# Shaping a minibinder against a germin-like protein

The target is a germin-like protein from rosids: MFLHIVFLLSLLSSTSHATVQDFCVADLKGADTPSGYPCKPPANVTSDDFVYTGLAEAANVTNIINAAVTPAFVAQFPGLNGLDLSAARLDLGPGGVIPLHTHPGANELLIVLQGHILAGFISSGNIVYQKVLKKGELMVFPQGLLHFQIAVAISPLLW

The starting design is a 64-residue minibinder: MFTRDDYLEYLRDNDPDNYKWLLENGPIAIEIYFDAVEEVDRRNDDDDDDDEVPVVIVVIFRRR

Structure prediction before any mutation:
Amino acid sequence: MFLHIVFLLSLLSSTSHATVQDFCVADLKGADTPSGYPCKPPANVTSDDFVYTGLAEAANVTNIINAAVTPAFVAQFPGLNGLDLSAARLDLGPGGVIPLHTHPGANELLIVLQGHILAGFISSGNIVYQKVLKKGELMVFPQGLLHFQIAVAISPLLW
Amino acid sequence: MFTRDDYLEYLRDNDPDNYKWLLENGPIAIEIYFDAVEEVDRRNDDDDDDDEVPVVIVVIFRRR
Repeated sequence: MFLHIVFLLSLLSSTSHATVQDFCVADLKGADTPSGYPCKPPANVTSDDFVYTGLAEAANVTNIINAAVTPAFVAQFPGLNGLDLSAARLDLGPGGVIPLHTHPGANELLIVLQGHILAGFISSGNIVYQKVLKKGELMVFPQGLLHFQIAVAISPLLW
Repeated sequence: MFTRDDYLEYLRDNDPDNYKWLLENGPIAIEIYFDAVEEVDRRNDDDDDDDEVPVVIVVIFRRR
């Protein structure tokens, strides 16, 4: 009786710890499911799996919105698998816009690396919250709300 | 300048489900957005091209 209880407690403790993983680097050869990609074997994981360098380069902005969105999603950045976050680089040319859009089920944090941008979101009550931002400034976009970014050619002090 | 027709064309081509939803549920939000686009256009000078082009990083956090 004691051995069965100790064994069962050991299984429960082991099961609890088995559900706590540090990471699950995507094995992109596996099928993507609602719970994400299957995990890469730990022996094959390296530091490079947790780094994505593809946002360092400017993208071509010759298009109708005069802007580019370069994603860092799990397909480009396997280390993100199961972490509930992603990233993107936005390049805006003169007159460029990121059109009004939403991310259902997600919040967004924006940081300006270069230039000036008018960024804003619209509440469910149709109240706009917008600001011209410059290098180093941040804005949050609450979950599910419509939001946008617009390239600004002049200093915030002149606005 | 990015116009309302440009926006509608963009949505039809790139996000048709959102296009239908926004036309039905977001007409006031679209007007607010184009007020902002037009204000930026009014304030920007054609000769004000010495500024660095905007570069932005966004991080998207999926709510559990």

The site has two parts. The binder's helices cover a largely hydrophobic surface that includes target P99, L100, I122, F148 and I150, while its C-terminal strand runs between two target segments, D84 to L92 and G105 to Q114. Every structure and outcome here is a model's prediction, with no assay behind it.

Each step mutates the incumbent, the best design so far, and is compared with it. Residues numbered above 64 always belong to the target, and lower numbers to the binder unless stated.

## The strand and the helical face

Step 1, V58S+F61P, is predicted to be severely damaging. V58 nestles among target A88, L90, E108 and L110, whereas serine only grazes the site. Both strand positions lose their backbone hydrogen bonds, to A88 and N107 respectively. Proline has no amide hydrogen to donate, so disrupted pairing is a plausible cause.

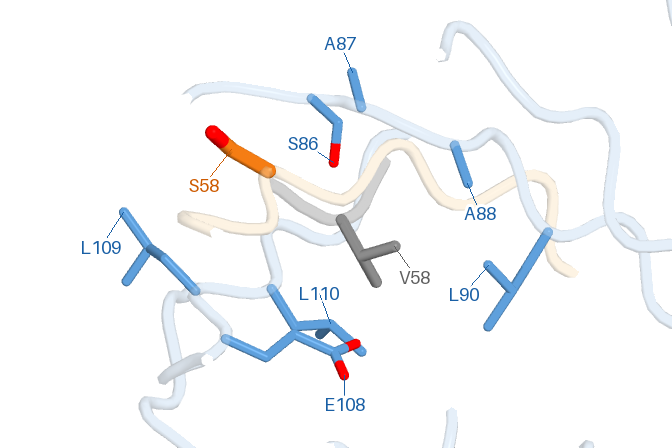
V58S beside target A88, L90, E108 and L110, with the old side chain gray, the new one orange and target residues blue. Throughout, dashed lines are the polar contacts of just the one model drawn; the text counts only contacts that most of the models share.

In step 2, Y7A+E39G is also predicted to do heavy damage. Y7, in the first helix, lies against target P99 and L100 and hydrogen-bonds to the L100 backbone; E39, in the second, touches W159. The mutant cannot be placed reliably, so its contacts are unknown.

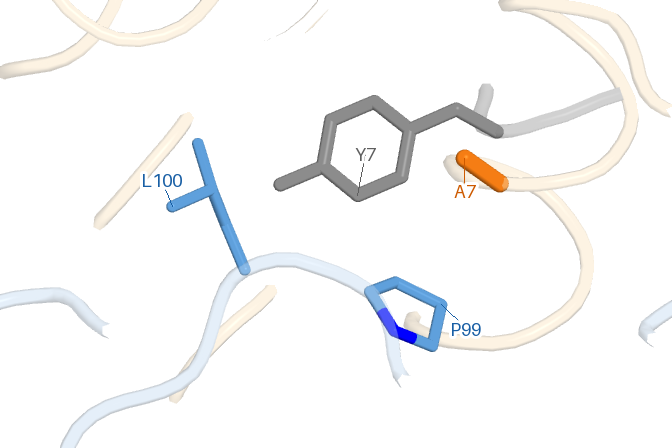
Y7A with target P99 and L100.

Step 3 brings I32V+E39Q, predicted to be very damaging. In the second helix, the shorter V32 keeps target I122 and V128 but misses N126. Q39 finds no lasting partner, and Y33 loses I150. Thinner helix packing may explain the result.

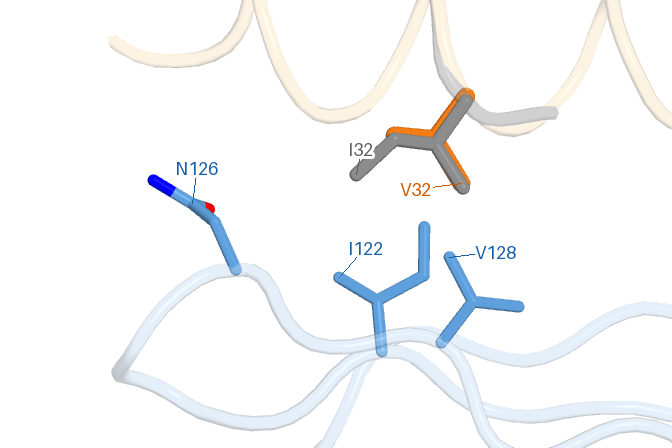
I32V with target I122, N126 and V128.

For step 4, F2Y+V55M, the prediction is again strongly damaging. Near the N-terminus, Y2 holds target I65 and V97 but loses P99. M55 keeps valine's partners, R89, L113 and Q114, although its strand neighbors lose H116 and I111. These modest changes do not fully explain so large a drop.

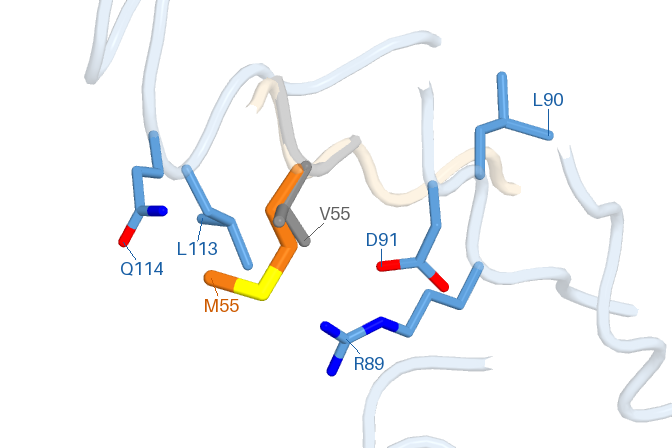
V55M with target R89, L113 and Q114.

V55D+R64Y, step 5, is predicted to be highly damaging. D55 leaves valine's partners, pairs with target L92 and sits against I117, a hydrophobic neighbor likely ill-suited to a carboxylate. At the tail, Y64 trades arginine's salt bridge with D84 for contact with N107.

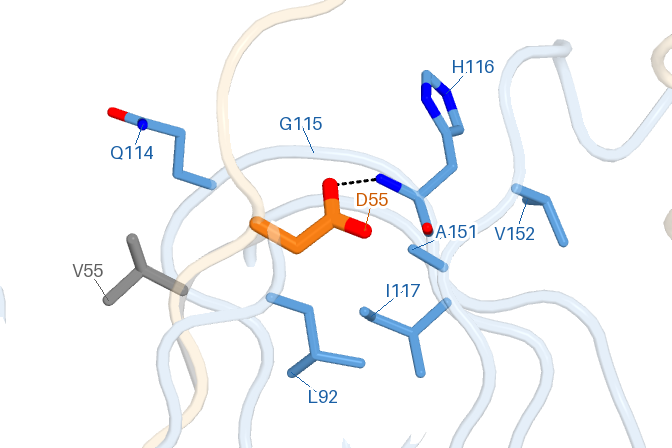
D55 of V55D among target L92, G115, H116 and I117.

Step 6, E39R+F61N, is predicted to be tolerated, with no real change. R39 leaves target W159 and only brushes L118 and Q130, while N61 retains the backbone bond to N107 and touches L85. In this arrangement, position 61 seems to need its backbone more than its ring.

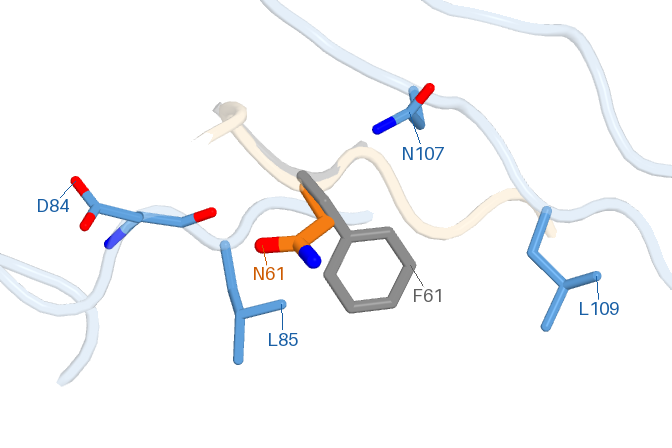
F61N with target L85 and N107.

## Around P99 and the start of the strand

The prediction for step 7, Y33L+I57M, is damaging. Y33 spans target P99, L100, F148 and I150 from the second helix; leucine reaches only L100 and F148. M57 keeps its backbone bond to I111 but swaps side-chain contact there for the target's L55. Losing the broad ring may be costly, though the two mutations cannot be separated.

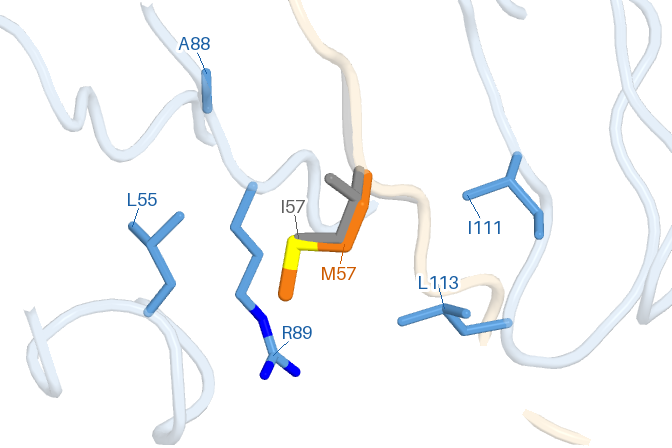
I57M with target L55, R89, I111 and L113.

Step 8 tries Y10H+I30M, which is predicted to be damaging. H10, in the first helix, still meets target I65 and P99, and position 30 remains marginal to L100. The contacts offer no explanation, but a smaller, more polar ring may cover this patch less well.

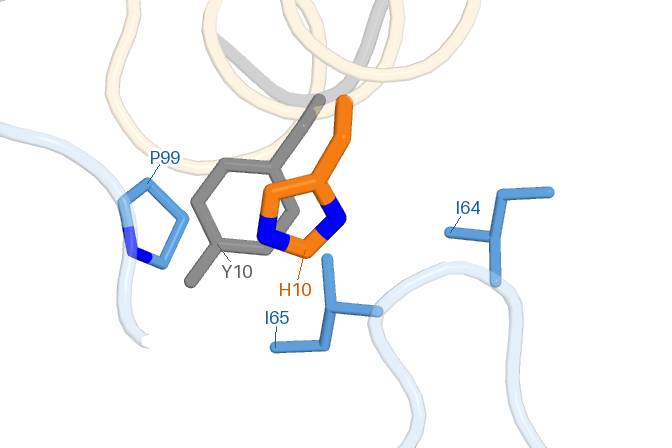
Y10H with target I64, I65 and P99.

Y10W+E52A, in step 9, is predicted to be advantageous and becomes the incumbent. Again the partners stay the same: target I65 and P99 for W10, and Q114 for A52 in the loop before the strand. Tryptophan may bury more hydrophobic surface, or the acidic loop may benefit from shedding a charge.

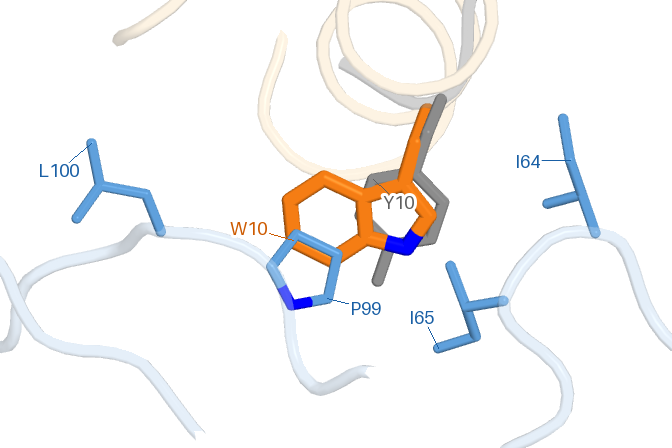
Y10W with target I64, I65, P99 and L100.

Step 10 adds Y33F+V53E, predicted to be advantageous, and both mutations are carried forward. F33 keeps all of tyrosine's partners and gains target V97, consistent with a nonpolar pocket that needs no hydroxyl. E53 rests against Q114 and G115, and P54 inherits the backbone bond to Q114.

The strand also slides by one residue. V55 replaces P54 opposite target L92, I57 faces L90, and V59 occupies the former V58 pocket. Either the ring or this new register could account for the gain.

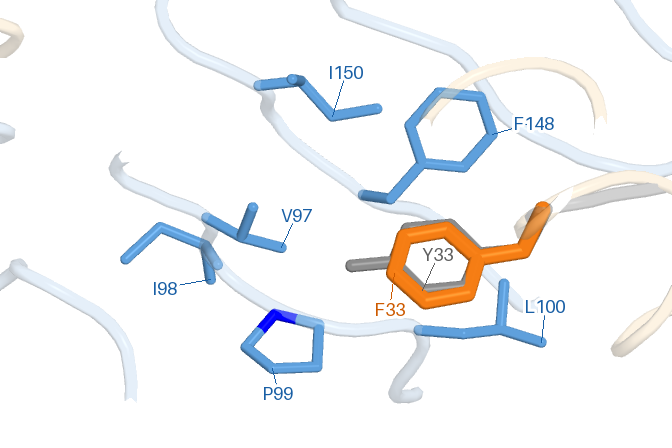
Y33F with target V97, P99, L100, F148 and I150.

## The helix edges and the L90 pocket

In step 11, E9M+N44A is predicted to be tolerated, and the incumbent stays. M9 touches the target's I64 just as glutamate does. At the end of the second helix, A44 gives up asparagine's hydrogen bond to the A153 backbone, suggesting that this bond is dispensable.

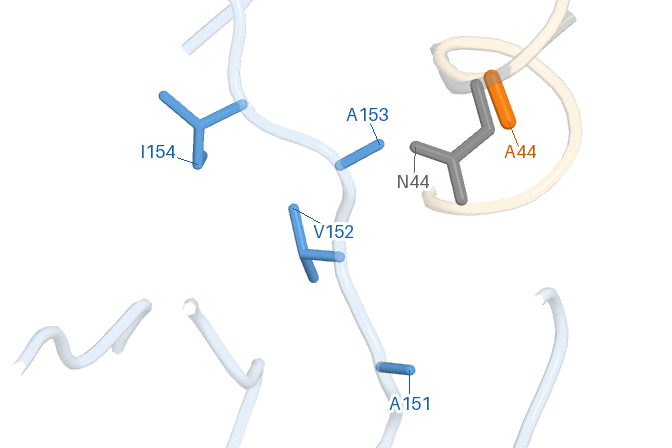
N44A with target V152, A153 and I154.

A36I+V59A, step 12, is predicted to be neutral overall. I36 adds target V128 to its F148 contact, while I32 loses V128. A59 remains paired with A88 but no longer reaches L90 or L110. The larger helix residue could be offsetting the smaller strand residue, or both could matter little.

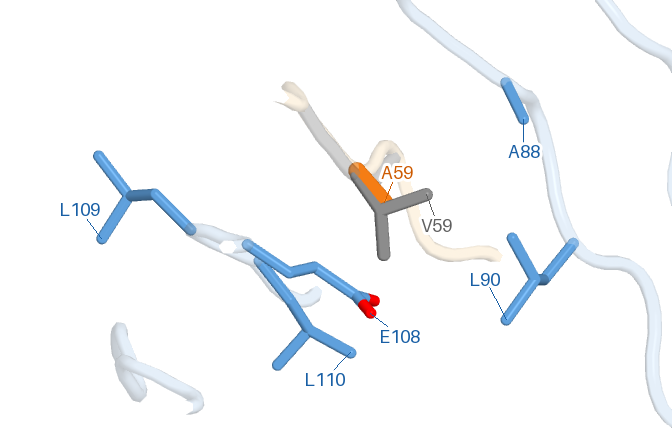
V59A with target A88, L90, E108 and L110.

Step 13, V40D+V59Q, is predicted to be severely damaging. V40 sits among target L118, I150, V152 and W159; aspartate keeps only I150 and V152, and binder E39 and R43 lose W159 too. Q59 hydrogen-bonds to E108 but loses L110. Placing polar groups in two largely hydrophobic pockets is the likely cost.

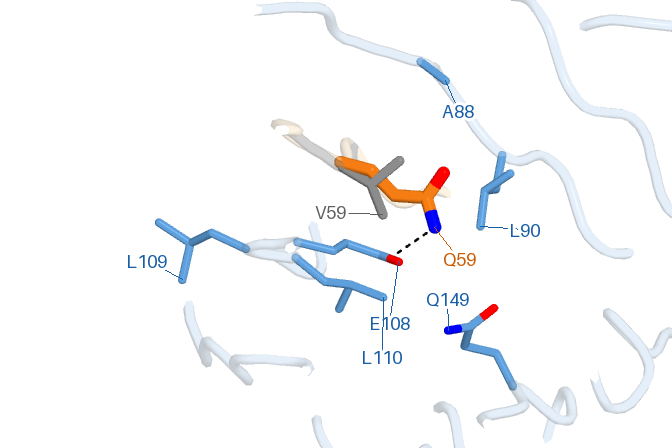
V59Q with target L90, E108 and L110.

With Y7W+I28N in step 14, the design is predicted to tolerate both mutations together, without gain. W7 stays on target P99 but gives up L100 and the hydrogen bond, while N28 keeps the second helix's contact with N126. The tyrosine hydroxyl therefore seems optional.

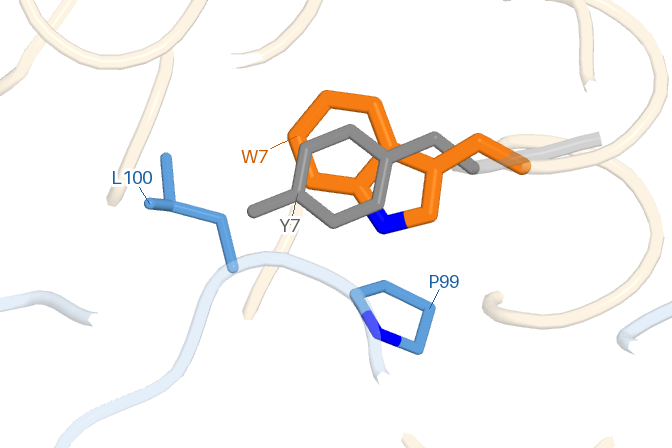
Y7W with target P99 and L100.

## The connecting loop and the strand's register

Step 15 introduces E39P+E53P, predicted to be strongly damaging. P39 loses target W159 and barely reaches L118, while P53 exchanges side-chain contact with Q114 and G115 for a backbone bond to Q114. The binder shifts, and F33 loses V97. A proline distorting the second helix is a reasonable suspect.

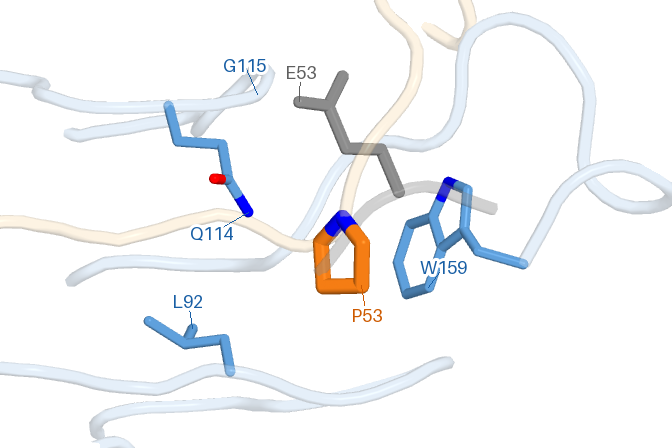
E53P with target L92, Q114 and G115.

At the same positions, step 16's E39R+E53R is predicted to be tolerated, with no net benefit. R39 hydrogen-bonds to target Q130. R53 forms a salt bridge with D91 but also approaches the positive R89, so attraction and repulsion may cancel. P54 returns to pairing with L92.

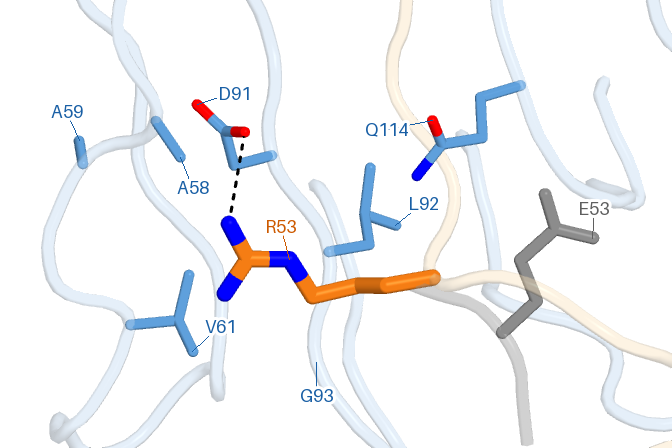
E53R with target D91, L92, G93 and Q114.

Step 17, I57V+R64Y, is predicted to make little difference. V57 loses target Q149 but keeps L90, L110, V112 and I117, so a smaller branched residue appears sufficient. Y64 retains G105 and Q143 and adds a hydrogen bond to N107. Unlike in step 5, position 64 has no salt bridge to lose.

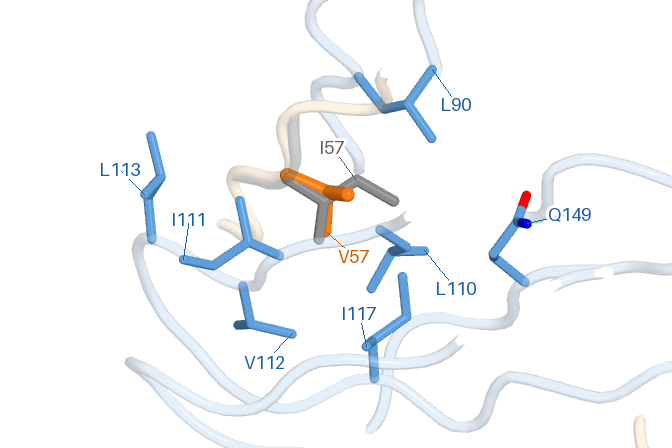
I57V with target L90, L110, V112, I117 and Q149.

V59A+I60D, in step 18, is predicted to be tolerated and leaves the incumbent in place. The strand slips back toward its original register: A59 pairs with target L109, and D60 with S86. D60 also lies close to the negative E108, and the contacts do not show why this goes unpenalized.

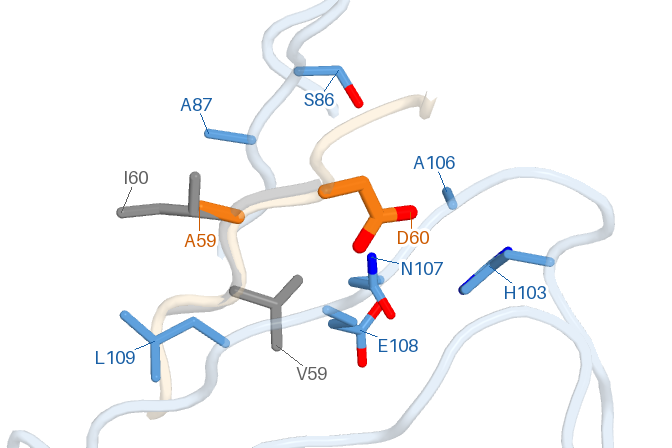
V59A+I60D with target S86, A106, E108 and L109.

## The complete interface

The best design comes from step 10 and carries Y10W+Y33F+E52A+V53E. Its modelled interface is confident, and it is predicted to be far better than the start.

Its sequence is: MFTRDDYLEWLRDNDPDNYKWLLENGPIAIEIFFDAVEEVDRRNDDDDDDDAEPVVIVVIFRRR

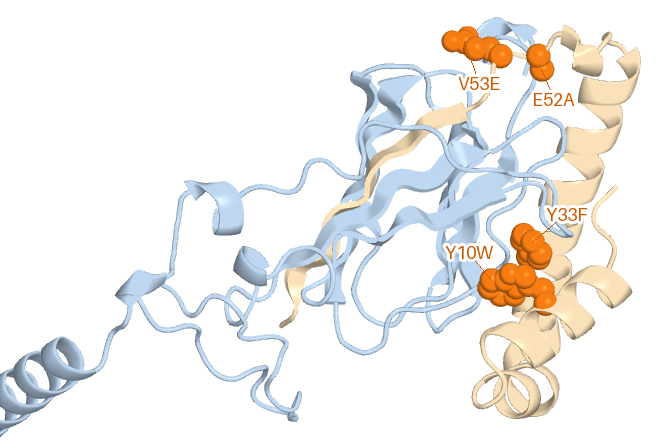
The final complex, with the target pale blue, the binder pale orange and side chains that differ from the start as orange spheres.

Because every step changes two residues, single-position preferences remain inferences. On the helical face, the predictions favor aromatic residues at binder positions 2, 7, 10 and 33, gathered around target P99, with tryptophan at 10 and phenylalanine at 33. They also favor branched hydrophobic residues at 32, against I122 and V128, and at 40, against I150 and V152. Positions 9, 28 and 44 look more permissive, and 39 accepts either charge.

Along the strand, the predictions favor continuous backbone pairing with both target segments. In the final register, valine or isoleucine at 55, 57 and 59 faces target L92, L90 and L110, although 59 can shrink to alanine in some combinations. The things to avoid are proline within the helix or paired strand, small residues in place of the aromatics, and polar or charged groups in the hydrophobic pockets at 40, 55 and 59.